Designing an antibody against urease subunit gamma

How does an antibody grip a surface where greasy side chains lie among charges and exposed backbone? Burying hydrocarbon is favourable, but a polar group stripped of its water needs a new partner. That is the problem at this site on urease subunit gamma from Sporosarcina pasteurii.

Target sequence: MHLNPAEKEKLQIFLASELLLRRKARGLKLNYPEAVAIITSFIMEGARDGKTVAMLMEEGKHVLTRDDVMEGVPEMIDDIQAEATFPDGTKLVTVHNPIS

Starting antibody Fv: VH: QVQLVESGGGVVRPGRSLRLSCAASGFTFSDYKMNWVRQAPGKGLEWVAYIRGDRSEKYYRDSVKGRFTISRDDSKNTLYLQMNSLRTEDTAVYYCARTGKVKYPFVTLSSGMDVWGLGTTVTVSS VL: DIVMTQSPLSLSVTPGEPASISCRSSQSLQLSDGIYLLDWYLQKPGHSPQLLIYLASNRASGVPDRFSGSGSGTEYTLKISRVEAEDVGVYYCMQTFGSSYTFGQGTKLEIK

A model of the two together, with the target as the first chain:
Amino acid sequence: MHLNPAEKEKLQIFLASELLLRRKARGLKLNYPEAVAIITSFIMEGARDGKTVAMLMEEGKHVLTRDDVMEGVPEMIDDIQAEATFPDGTKLVTVHNPIS
Amino acid sequence: QVQLVESGGGVVRPGRSLRLSCAASGFTFSDYKMNWVRQAPGKGLEWVAYIRGDRSEKYYRDSVKGRFTISRDDSKNTLYLQMNSLRTEDTAVYYCARTGKVKYPFVTLSSGMDVWGLGTTVTVSS
Amino acid sequence: DIVMTQSPLSLSVTPGEPASISCRSSQSLQLSDGIYLLDWYLQKPGHSPQLLIYLASNRASGVPDRFSGSGSGTEYTLKISRVEAEDVGVYYCMQTFGSSYTFGQGTKLEIK
Repeated sequence: MHLNPAEKEKLQIFLASELLLRRKARGLKLNYPEAVAIITSFIMEGARDGKTVAMLMEEGKHVLTRDDVMEGVPEMIDDIQAEATFPDGTKLVTVHNPIS
Repeated sequence: QVQLVESGGGVVRPGRSLRLSCAASGFTFSDYKMNWVRQAPGKGLEWVAYIRGDRSEKYYRDSVKGRFTISRDDSKNTLYLQMNSLRTEDTAVYYCARTGKVKYPFVTLSSGMDVWGLGTTVTVSS
Repeated sequence: DIVMTQSPLSLSVTPGEPASISCRSSQSLQLSDGIYLLDWYLQKPGHSPQLLIYLASNRASGVPDRFSGSGSGTEYTLKISRVEAEDVGVYYCMQTFGSSYTFGQGTKLEIK
């Protein structure tokens, strides 16, 4: 199976997110790249599940709480954005202030 | 051109109140984290407070908690600092500052305070 | 609160010579691999502060390449490869790791 660079990156984000959700369930606090991976994966999977851009932008703000992440992470991340594939095409989804 | 202009400074007695304003122009104000930083005469810089963009979450240095309130009105592109129960140690030049951004493919991060106003002077003396 | 300690507090430099200012934090400022929540500012006499370096090592827009930042963990350094007369002022480091930001005491740079 040969994946192009974009397909490899999406697979890596998904796999990282699945492992990190298991770590979060054990009470481990997430660092900056881990938080980004989880929320990015939420966007891409939600689009495939048929959620709208508006739903993903709002729901993405509730994927992680301040208690899920290391100190400093919520304040550092202004936006998380991903191109996601929807039934009607590829669209950019931006989640503003994703961790409160 | 990106610009921040502070106003509302003055001379007041201890225990009184002042409200500082910072007018912003040249950028989408609601997208940026905003700060107040002060500098007592002949002293170093001291961070006072910041407020996040459209969520309006607020953080303060311990010595001003309960006395100062940072706020913003995004429709007027204006940052505020309400200063109550002023003390002589609050005497300083107060700067308004914008936290900058750096964009990466999946994330936009906060950078340093990349735009500063000229400051407004607050003097608290009997 | 995270305590930021600068050294030296005062520095007198001959024009054209290098200068180095250090900043130590009471705890690590590392958010992740390669990301350190430490900024550097310059306040020239009679002016507002200006950003020089963000995230330990990134030059702000318009800052000359003679300025560089480095460090990790609890130790950070600002270097000026060749000091010019316009570099006179007070240099501050600042941490943004905690929810309460703190500056160092400042380092005054003067020309000999």

Every structure and change in binding here is computed, with no measurement to confirm it. Numbering is sequential along each chain. Binder residues are marked VH or VL, and all others belong to the target. Each trial modifies, and is judged against, the current lead, initially the starting design.

How would you characterise the impact of VH phenylalanine 106 to leucine, in CDR-H3, on the bound state?

Prediction: The bound state is essentially unaltered. Leucine keeps the backbone hydrogen bond with Gln81 and still touches Glu9, but no longer reaches Ile13 or Thr40. New contacts elsewhere may compensate. The swap is not kept.

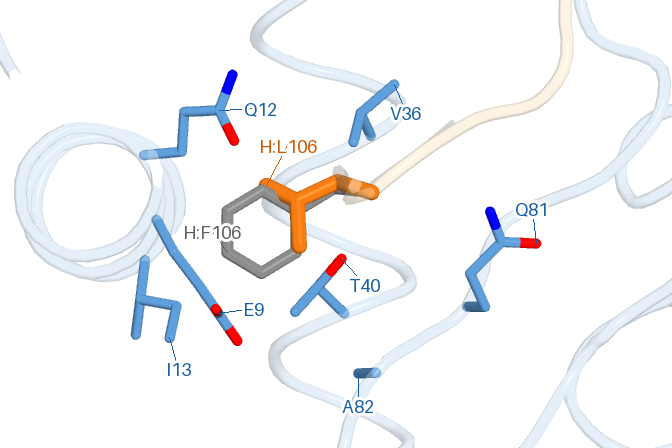
VH phenylalanine 106 (gray) to leucine (orange), with target Glu9, Ile13, Thr40 and Gln81 in blue. Dashes in these pictures mark polar contacts in a single prediction; a bond that most other predictions lack is treated as absent in the text.

Can you work out what VH threonine 108 to glycine, in CDR-H3, does to recognition?

Prediction: Recognition suffers greatly. Threonine lies against the strand residues Asp78 and Asp79, pairing backbone with backbone. With glycine, no reliable bound arrangement emerges, perhaps because a floppier loop pays more to adopt that pairing. Threonine stays.

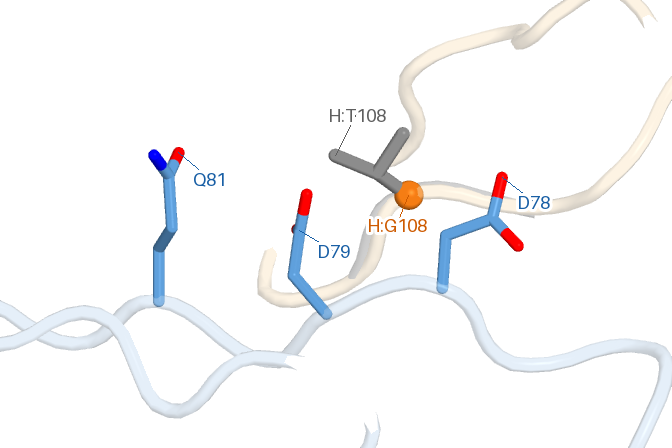
VH threonine 108 to glycine, with target Asp78, Asp79 and Gln81.

What is your estimate: does VH valine 107 to glycine, next door, improve, impair or maintain binding?

Prediction: It likely impairs binding. Valine nestles against Tyr32, Val36 and Ile77, whereas the glycine variant cannot be placed with confidence. Lost packing and added flexibility are both plausible causes. The swap is dropped.

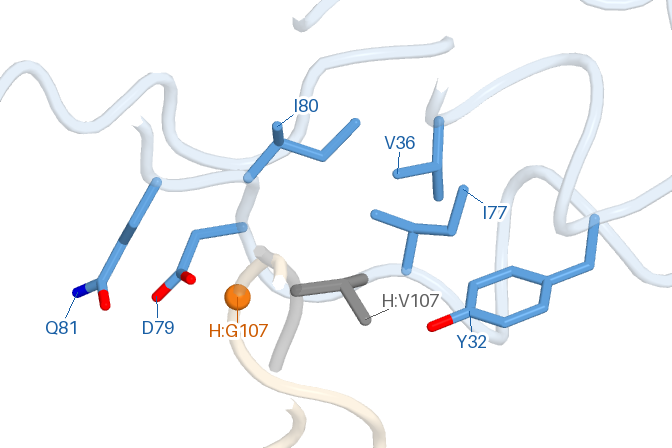
VH valine 107 to glycine, with target Tyr32, Val36 and Ile77.

Suppose we swap VH arginine 55 to histidine, in CDR-H2. What happens to binding?

Prediction: It probably weakens. Neither residue makes a lasting target contact, so there is no direct explanation. Among other shifts, VH Arg52 loses its hydrogen bond to Asn97, which suggests an indirect effect. Arginine stays.

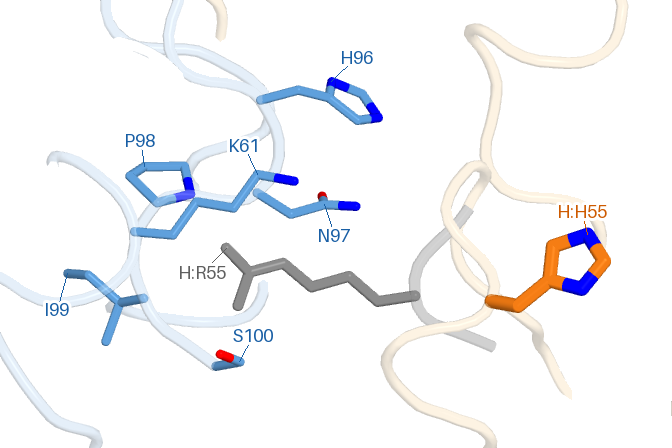
VH arginine 55 to histidine, with target Lys61, His96 and Asn97.

Could VH phenylalanine 106 to tyrosine give a tighter hold?

Prediction: Yes, a tighter hold. The ring retains Glu9, Ile13 and Thr40 as neighbours, and the backbone still pairs with Gln81. Tyrosine adds a hydrogen bond to Glu9 and contact with Ala82. Its hydroxyl probably suits a pocket with a carboxylate at the edge. This becomes the current lead.

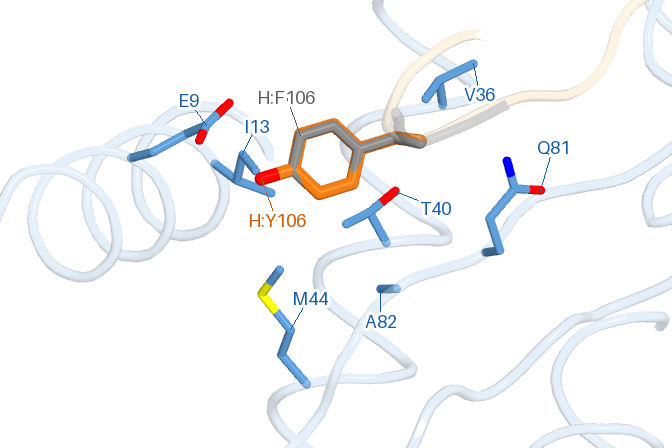
VH phenylalanine 106 to tyrosine, with target Glu9, Ile13, Thr40 and Ala82.

How does the bound state respond to two swaps together, VH aspartate 31 to serine in CDR-H1 and VH valine 107 to serine in CDR-H3?

Prediction: It is greatly stabilised. VH position 31 has no persistent contact before or after. VH Ser107 trades valine's packing against Tyr32, Val36 and Ile77 for a hydrogen bond to Tyr32 and another, from its backbone, to Gln81. Those bonds may help, as may removing a negative charge near an acidic site, but neither swap can claim the credit alone. Both carry forward.

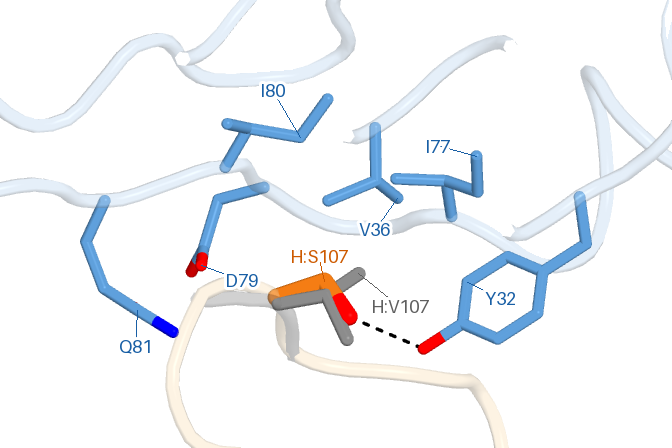
VH valine 107 to serine, with target Tyr32, Val36, Ile77 and Gln81.

Can you help me see how VH leucine 109 to asparagine, in CDR-H3, affects recognition?

Prediction: Recognition looks essentially the same. Leucine rests on Tyr32 and Ile77, while asparagine touches Tyr32 and Met76 and hydrogen bonds to Tyr32. The cost of dehydrating an amide may cancel that gain. The current lead stands.

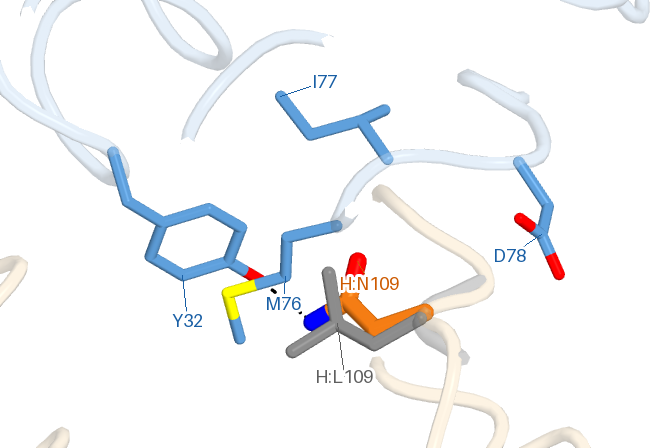
VH leucine 109 to asparagine, with target Tyr32, Met76 and Ile77.

Would you expect VH aspartate 54 to tyrosine in CDR-H2, together with VL glycine 98 to serine in CDR-L3, to improve, impair or maintain binding?

Prediction: The pair likely maintains it. VH Tyr54 gives up aspartate's hydrogen bond to Asn97 and leans on His96, while VL Ser98 grazes Glu71, where glycine has no regular contact. Elsewhere, VH Glu57 loses its salt bridge with Arg66 but bonds to Ser100. Gains and losses may balance, and neither swap is kept from this trial.

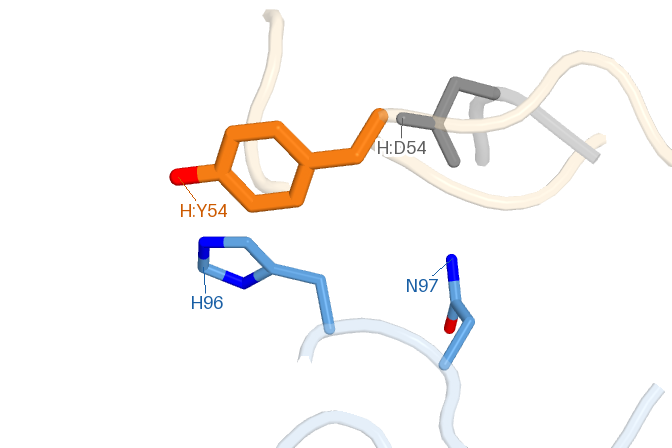
VH aspartate 54 to tyrosine, with target His96 and Asn97.

Suppose we introduce VH tyrosine 59 to histidine, in CDR-H2. What becomes of binding?

Prediction: Probably little change at all. Tyrosine hydrogen bonds to Arg66 and Glu75, whereas the shorter histidine only brushes Glu75. Those bonds may be worth little more than bonds to water. Tyrosine stays.

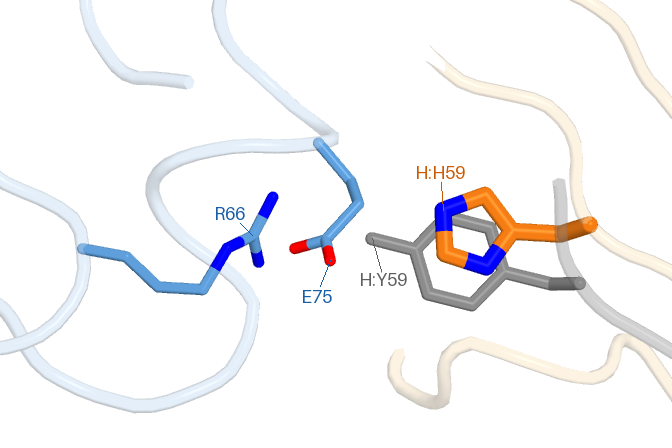
VH tyrosine 59 to histidine, with target Arg66 and Glu75.

Could VH leucine 109 to isoleucine tighten the hold?

Prediction: Yes, slightly. The side chain stays on Tyr32 and exchanges Ile77 for Met76, while VH Ser107 gains contact with Val36. Branching closer to the backbone may fit this hydrophobic patch a little better. The swap joins the current lead.

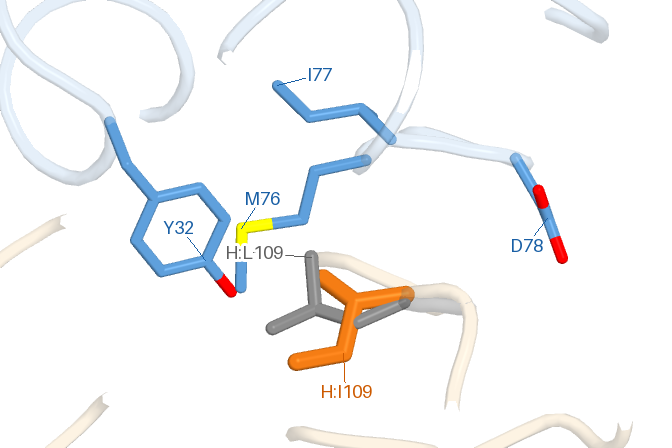
VH leucine 109 to isoleucine, with target Tyr32, Met76 and Ile77.

How would you describe the effect of VL leucine 31 to isoleucine, in CDR-L1, on the bound state?

Prediction: Its stability is about the same. Isoleucine keeps Met76 but leaves Tyr32 for Gly72 and Val73, apparently exchanging one nonpolar contact surface for a comparable one. Leucine is retained.

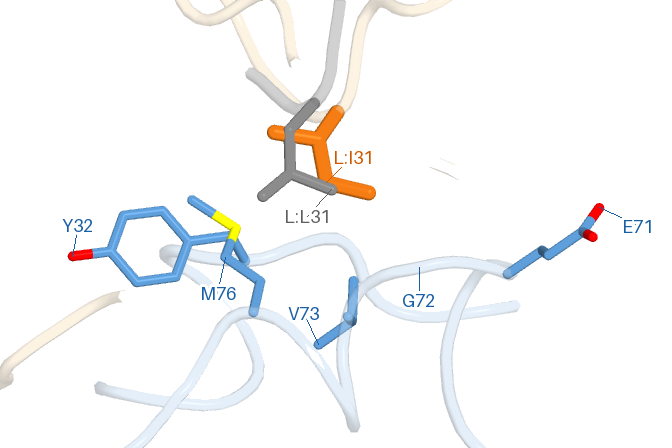
VL leucine 31 to isoleucine, with target Tyr32, Gly72, Val73 and Met76.

What, I wonder, does VH tyrosine 104 to phenylalanine, in CDR-H3, do to recognition?

Prediction: Recognition suffers. The backbone hydrogen bond to Gln81 survives removal of the hydroxyl. VL Ile35 loses touch with Tyr32, but the contacts do not clearly explain the decline. Tyrosine stays.

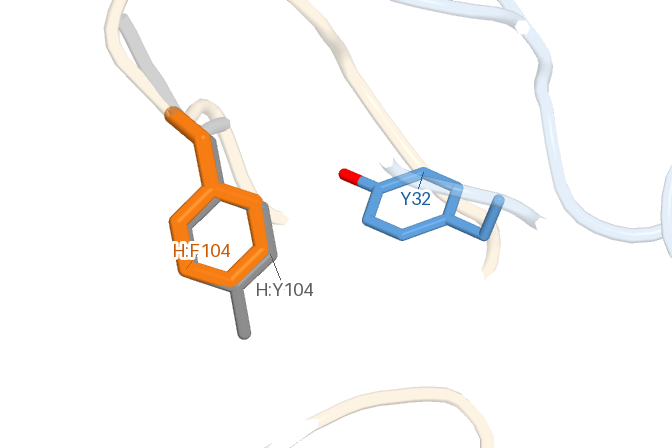
VH tyrosine 104 to phenylalanine, with target Tyr32.

By your estimate, does VL serine 99 to glutamate, in CDR-L3, improve, impair or maintain binding?

Prediction: It likely maintains binding. Serine just skims Glu75, whereas glutamate brings its charge near the similarly negative Glu71. CDR-L1 also loses packing on Tyr32 and Pro33, though new hydrogen bonds from VH may offset these costs. The swap is left behind.

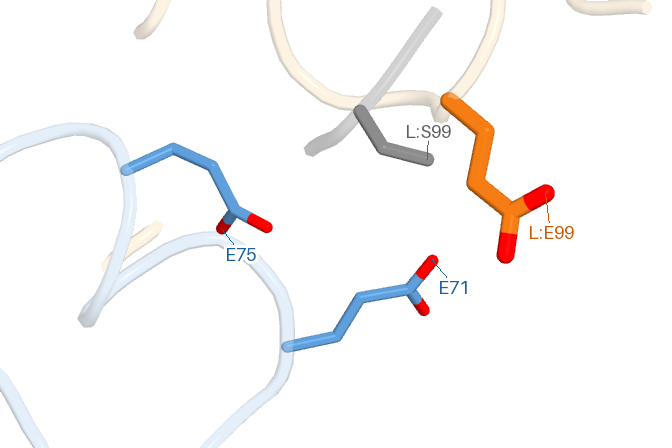
VL serine 99 to glutamate, with target Glu71 and Glu75.

Suppose VH aspartate 54 to tyrosine is introduced by itself. What happens to binding?

Prediction: It likely improves slightly. In the current lead, aspartate merely touches Asn97. Tyrosine settles against His96, plausibly a good partner for an aromatic ring, and the backbone of VH Gly53 gains a hydrogen bond to Asn97. The earlier neutral result may reflect the accompanying VL swap, or a background in which aspartate has a hydrogen bond to lose. This becomes the current lead.

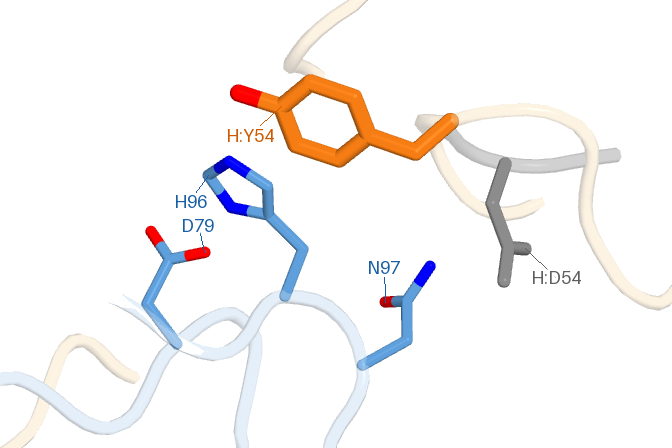
VH aspartate 54 to tyrosine, with target Asp79, His96 and Asn97.

Could VH glycine 53 to alanine, in CDR-H2, give a tighter hold?

Prediction: No, the hold stays similar. The backbone bond to Asn97 persists, and the added methyl finds no target partner. Contacts shift elsewhere without evident net benefit, so glycine remains.

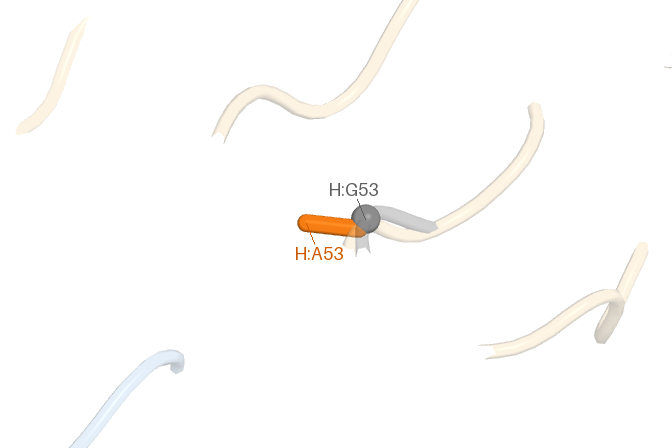
VH glycine 53 to alanine, with no target residue near enough to draw.

What impact does VL phenylalanine 97 to histidine, in CDR-L3, have on the bound state?

Prediction: It is largely unaltered. Either ring lies against Glu71, and histidine adds no hydrogen bond there, so ring polarity seems to matter little. The current lead is unchanged.

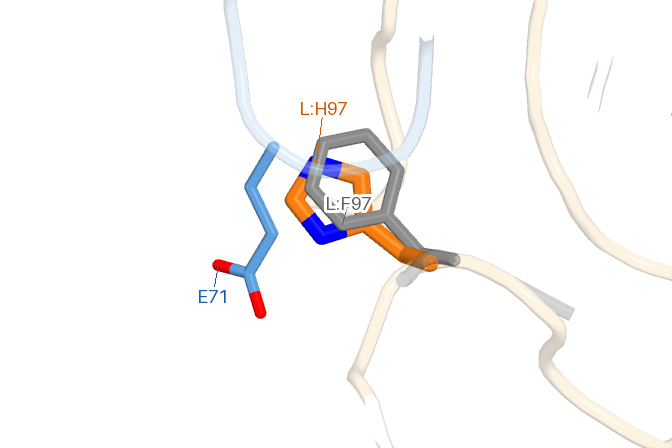
VL phenylalanine 97 to histidine, with target Glu71.

Can you tell me how VH arginine 52 to phenylalanine, in CDR-H2, affects recognition?

Prediction: Recognition suffers. Although close to the positive Arg66, the binder's arginine hydrogen bonds to Asn97 and the backbones of Pro74 and Ile77. Phenylalanine touches Glu75 and Asn97, but its ring cannot donate those bonds. Their loss probably outweighs any relief from repulsion, and arginine stays.

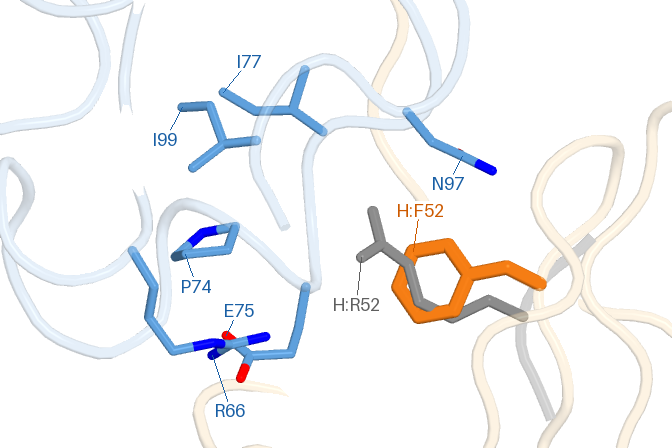
VH arginine 52 to phenylalanine, with target Arg66, Pro74, Glu75, Ile77 and Asn97.

The best design overall is predicted to bind far better than the start, and its interface is modelled with confidence. Its swaps all lie in VH: aspartate 31 to serine, aspartate 54 to tyrosine, phenylalanine 106 to tyrosine, valine 107 to serine and leucine 109 to isoleucine.

Final sequence: VH: QVQLVESGGGVVRPGRSLRLSCAASGFTFSSYKMNWVRQAPGKGLEWVAYIRGYRSEKYYRDSVKGRFTISRDDSKNTLYLQMNSLRTEDTAVYYCARTGKVKYPYSTISSGMDVWGLGTTVTVSS VL: DIVMTQSPLSLSVTPGEPASISCRSSQSLQLSDGIYLLDWYLQKPGHSPQLLIYLASNRASGVPDRFSGSGSGTEYTLKISRVEAEDVGVYYCMQTFGSSYTFGQGTKLEIK

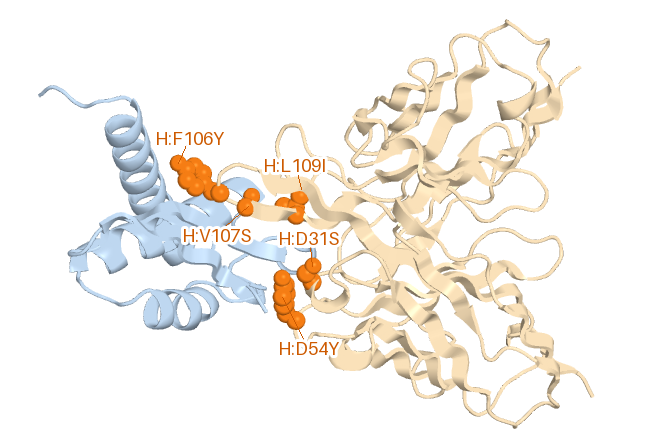
The final complex, with the target pale blue, the binder pale orange and side chains that differ from the start as orange spheres.

So what does this target want? The predictions favour a CDR-H3 whose backbone pairs with Met76, Asp78, Asp79 and Gln81. Along that loop they prefer VH Tyr106, whose ring packs while its hydroxyl meets Glu9, together with VH Thr108 and, slightly, the branched VH Ile109 against Tyr32 and Met76. The small, polar VH Ser107 is supported only in combination with VH Ser31. In CDR-H2 they favour the hydrogen bond donors of VH Arg52 and, modestly, an aromatic VH Tyr54 beside His96. Nonpolar CDR-L1 side chains complete the modelled cover over Tyr32 and Met76, while the VL swaps tried make little difference.

The predictions argue against glycine at VH 107 or 108 and against phenylalanine at VH 52. They also favour keeping VH Arg55 and VH Tyr104, a reminder that a side chain can matter without an obvious contact of its own.